Side-chain replacements in a minibinder against an HxlR family regulator

The target was a DNA-binding HxlR family transcriptional regulator from Actinomycetes.

Target sequence: MVVIALSADRMRFRDLRATVDGISSKVLTETLRDLERDGIVTRHVYAEVPPRVEYELTALGRTLHAPIHALGSWAEEHISEVLAARESYDARQCP

Starting binder sequence: SESERAFLGFLMAAEAERRELERLVEEGLSYESYRRAMNKVYLLGIMSFKDQGLEEAADRVREAYREFLNQ

Every structure and outcome described here was predicted by computation, and none was checked by experiment.

1. Predicted binding deteriorated after Q52K+L69I. In the starting design, binder Q52 had hydrogen-bonded to target H65, and binder L69 had rested against target I23. The variant could not be placed reliably on the target, and neither replacement could be blamed alone. The starting design remained the baseline, the design to beat.

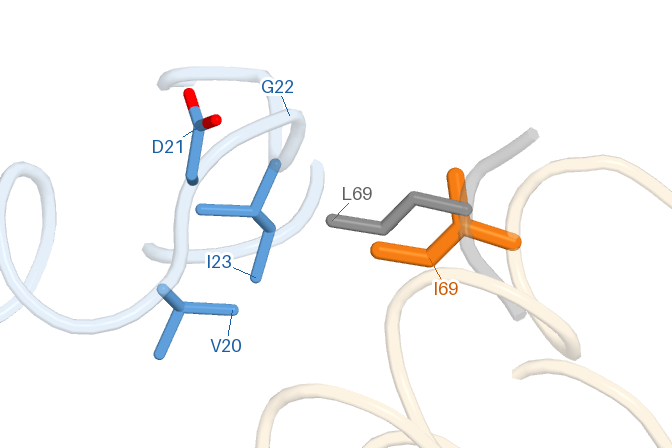
Binder L69I near target V20, D21, G22 and I23, with the old side chain gray, the new one orange and target residues blue. Only one of the repeated predictions is pictured each time, with dashes for its possible hydrogen bonds; some don't hold up in repeat predictions, and the text doesn't count them.

2. For I46L, the binding outlook was likely positive. On the binder's second helix, isoleucine had only grazed target T19 and V20, whereas leucine packed against T19. Moving the branch farther from the backbone may have improved the fit, although binder R5 and K40 lost some packing. This variant became the baseline.

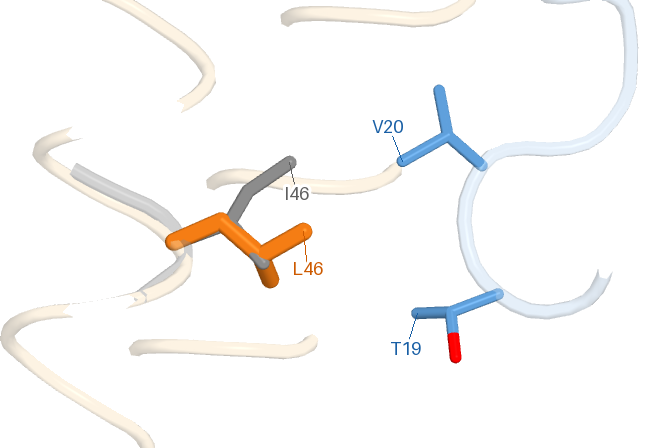
Binder I46L beside target T19 and V20.

3. The binder was altered by F49W+Y65I, and its predicted grip loosened greatly. Binder F49 had touched target I68, and binder Y65 had covered target V20 and I23. No dependable bound arrangement emerged afterward. Enlarging one aromatic side chain, removing the other, or both could have spoiled the fit.

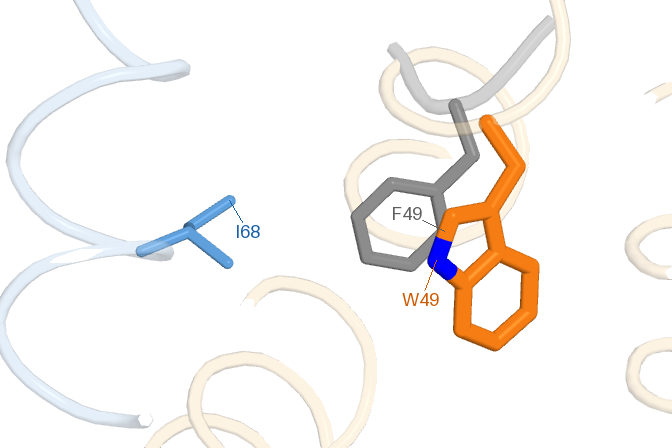
Binder F49W near target I68, with the variant overlaid on the earlier design's pose.

4. Modelled binding weakened after L8F. Leucine, on the binder's first helix, had sat against target A75, but phenylalanine found no consistent contact. The larger, rigid ring presumably fitted poorly against that helical surface, despite being hydrophobic too.

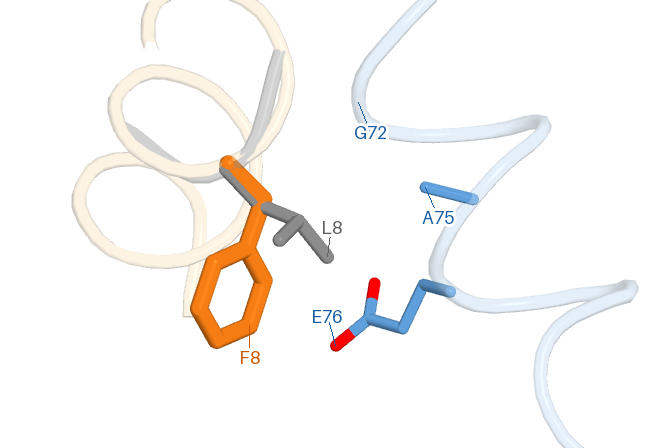
Binder L8F facing target G72, A75 and E76.

5. The binding forecast for D51E+Y65F was favorable. Binder E51 kept the salt bridge to target R62, lost its contacts with target H65, and packed against target D9 despite their like charges. Binder F65 still covered target V20 and I23, suggesting that this hydrophobic patch had no need of a hydroxyl. Either replacement might have supplied the gain, and both entered the baseline.

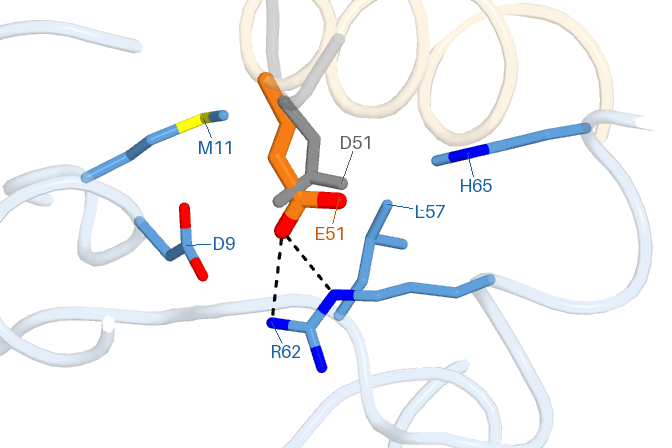
Binder D51E among target D9, M11, L57, R62 and H65.

6. Introducing L44I loosened the computed grip. On the binder's second helix, isoleucine retained leucine's contacts with target I40 and L64 and added target L35, while binder M47 reached target L57. These extra contacts did not explain the decline. Isoleucine's branch near the backbone may have suited the helix less well.

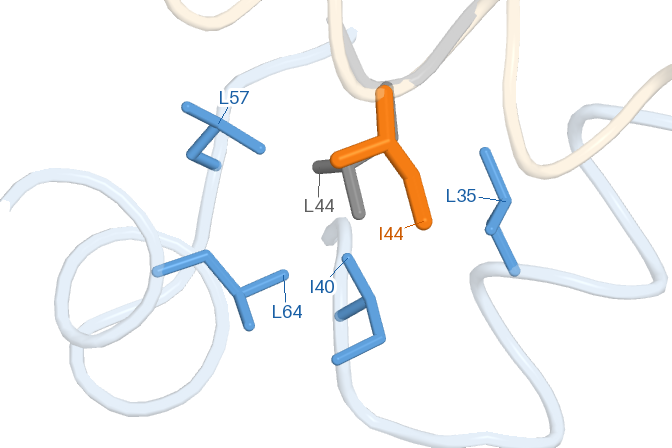
Binder L44I among target L35, I40, L57 and L64.

7. Predicted binding deteriorated sharply after L43I+L46I. Binder position 43 kept target L28, T31 and L35 but lost L32, and binder position 46 went back to merely brushing target T19. New contacts from binder M47 and R62 did not compensate. Leucine's shape seemed preferable along this helix, though the cost could not be divided between the replacements.

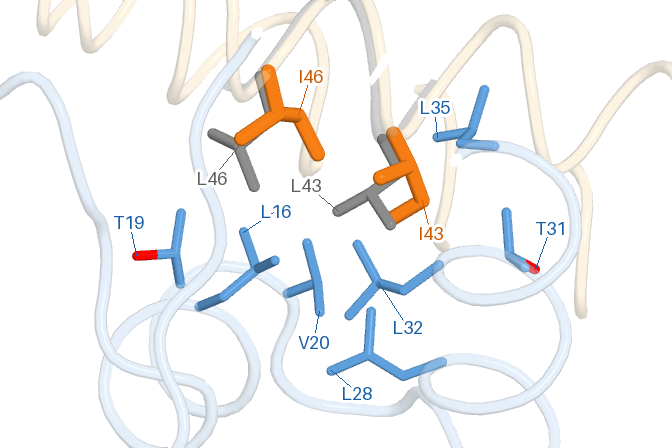
Binder L43I+L46I with target T19, L28, T31, L32 and L35.

8. For L43M, the binding outlook was likely negative. Methionine met the same target residues as leucine, namely L28, T31, L32 and L35, so the contacts offered no clear explanation. Perhaps the more flexible chain cost more to hold still, or filled this largely hydrophobic site less snugly.

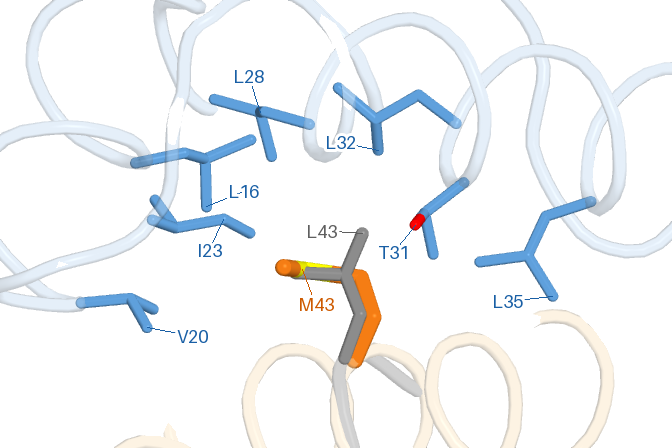
Binder L43M facing target L28, T31, L32 and L35.

9. The binder received R5I+K50H+L69M, and its modelled hold slackened. Binder position 5 gave up its salt bridge to target E76 while adding packing against target H69 and G72. Binder H50 settled against target M11 as binder M47 lost that contact, and binder M69 stayed on target I23. The missing charge pair was a plausible cause, but it was not tested alone.

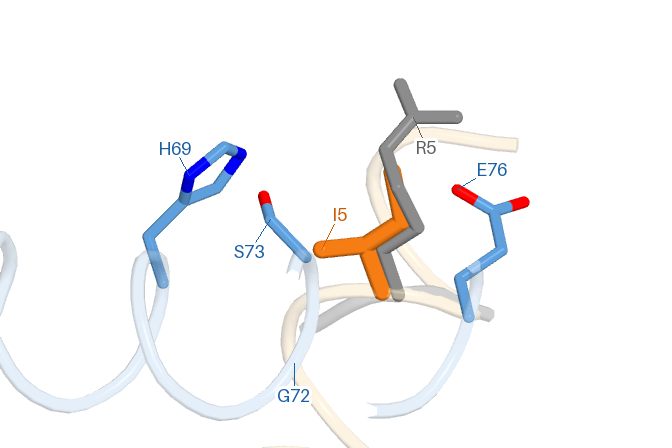
Binder R5I near target H69, G72, S73 and E76.

10. Computed binding improved after R66Q. On the binder's third helix, arginine had formed a salt bridge with target D21. Glutamine instead hydrogen-bonded to that residue's backbone and packed against both it and target V20, suggesting that a shorter, neutral side chain suited this loop. Elsewhere, binder Q52 gained a hydrogen bond to target H69, and binder L46 lost its packing against target T19. The replacement joined the baseline.

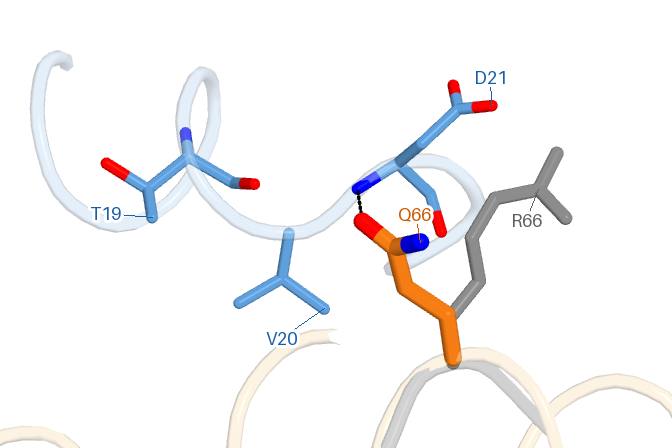
Binder R66Q beside target T19, V20 and D21.

11. The binding forecast for K40Y+E51Q+L69M was strongly unfavorable. Binder position 40 traded its salt bridge with target D38 for a hydrogen bond. Binder position 51 lost its bridge to target R62 and hydrogen-bonded to target H65, while binder M69 still touched target I23. The hydrogen bonds newly gained by binder Q52 and Q66 also vanished. Any of these losses might have contributed.

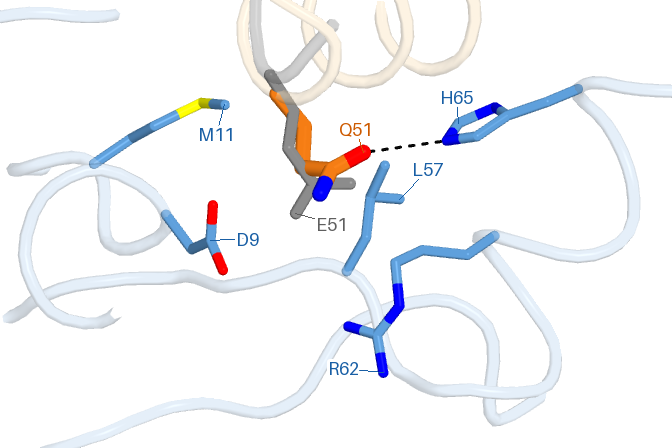
Binder E51Q among target D9, M11, L57, R62 and H65.

12. With A6G, the predicted grip loosened. Both residues only skimmed target I68 and H69, but binder F49 lost its packing against target I68, as did binder E51 against target L57. Glycine may have acted indirectly, by making the first helix more flexible.

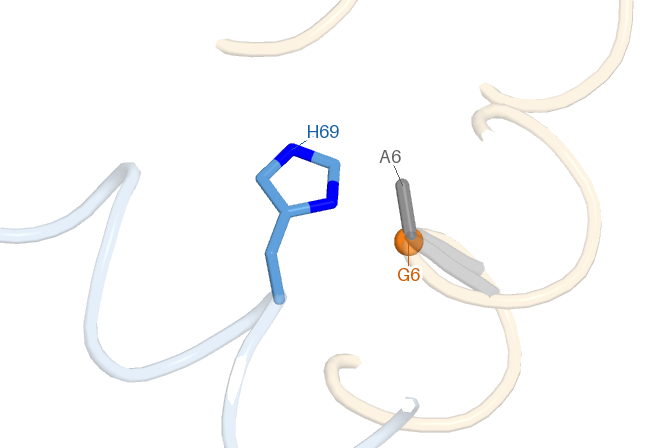
Binder A6G near target H69.

13. Modelled binding fell steeply after L69K. Lysine kept leucine's contact with target I23 and added target G22, while packing shifted elsewhere, including the loss of binder M47's contact with target M11. A charged group was probably a poor substitute for leucine beside this hydrophobic loop residue.

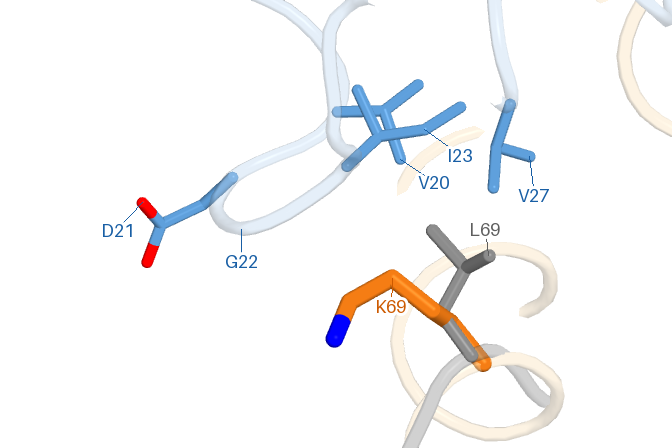
Binder L69K with target V20, D21, G22, I23 and V27.

14. For R5Q+E32Q+L43D, the predicted binding outlook was very poor. Binder R5 had paired with target E76, binder E32 had sat near the like-charged target E30, and binder L43 had nestled among target leucines. The variant had no trustworthy placement. Putting a charged aspartate into that hydrophobic site was the leading suspect, although its effect was not isolated.

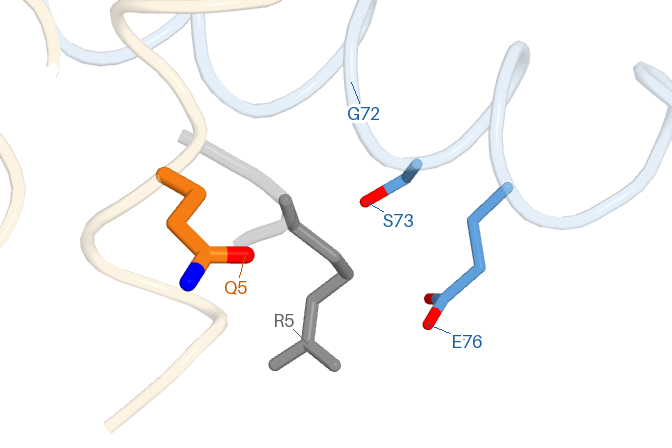
Binder R5Q near target G72, S73 and E76, with the variant overlaid on the earlier design's pose.

15. The binder was altered by F10L, and its expected hold weakened greatly. Phenylalanine, on the first helix, had scarcely reached target I68, yet without it the binder's position became uncertain. So faint a contact did not explain the loss, and the ring may instead have supported the binder's own fold.

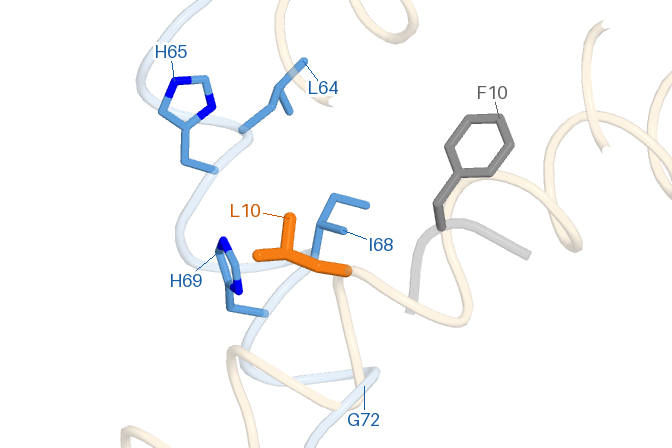
Binder F10L near target L64, H65, I68, H69 and G72, with the variant overlaid on the earlier design's pose.

16. Predicted binding improved after A6G+K50L+E51A. Binder L50 packed against target M11, which lysine had only grazed. Binder A51 gave up the salt bridge to target R62 but also removed a negative charge beside target D9. Binder G6 stayed marginal, while binder R5 and L8 gained packing and binder F49 and Q52 lost interactions. Since A6G alone had hurt, the gain plausibly came from the more hydrophobic pair at 50 and 51, though neither was isolated. All three replacements were kept.

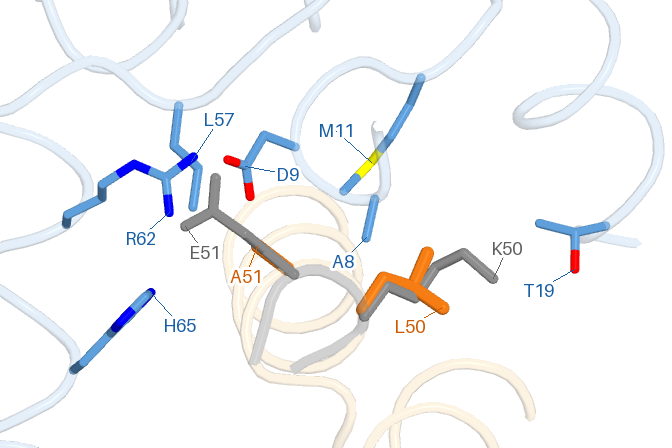
Binder K50L+E51A with target A8, D9, M11, L57 and R62.

That variant was the best overall. It differed from the start by A6G+I46L+K50L+D51A+Y65F+R66Q and was predicted to bind far better, with a confidently modelled interface.

Final binder sequence: SESERGFLGFLMAAEAERRELERLVEEGLSYESYRRAMNKVYLLGLMSFLAQGLEEAADRVREAFQEFLNQ

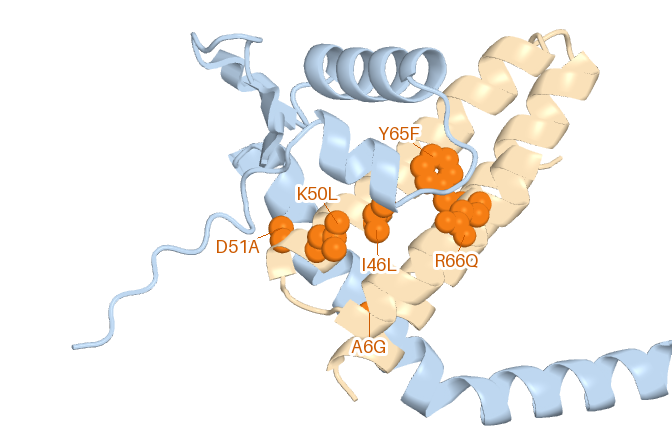
The final complex, with the target pale blue, the binder pale orange and side chains that differ from the start as orange spheres.

The predictions favored a hydrophobic face on the binder's second helix: L43 against target L28, L32 and L35, L44 against target I40 and L64, and M47 and L50 against target M11. Leucine was the preferred shape at binder positions 43, 44 and 46, and position 51 could do without a charge. Along the target loop from V20 to I23, the best design offered an aromatic F65, a neutral, hydrogen-bonding Q66 and a hydrophobic L69. On the binder's first helix, the predictions favored keeping L8 and F10.

Around this core, binder R5, R36 and K40 supplied positive charges for target E76, E30, D34 and D38, and binder S48 hydrogen-bonded to target H65, though none was varied alone. The predictions argued against charge at binder position 69 and probably 43, a bulky ring at 8, isoleucine in place of the central leucines, and glycine at 6 on its own. Fit appeared to matter more than simply touching additional target residues.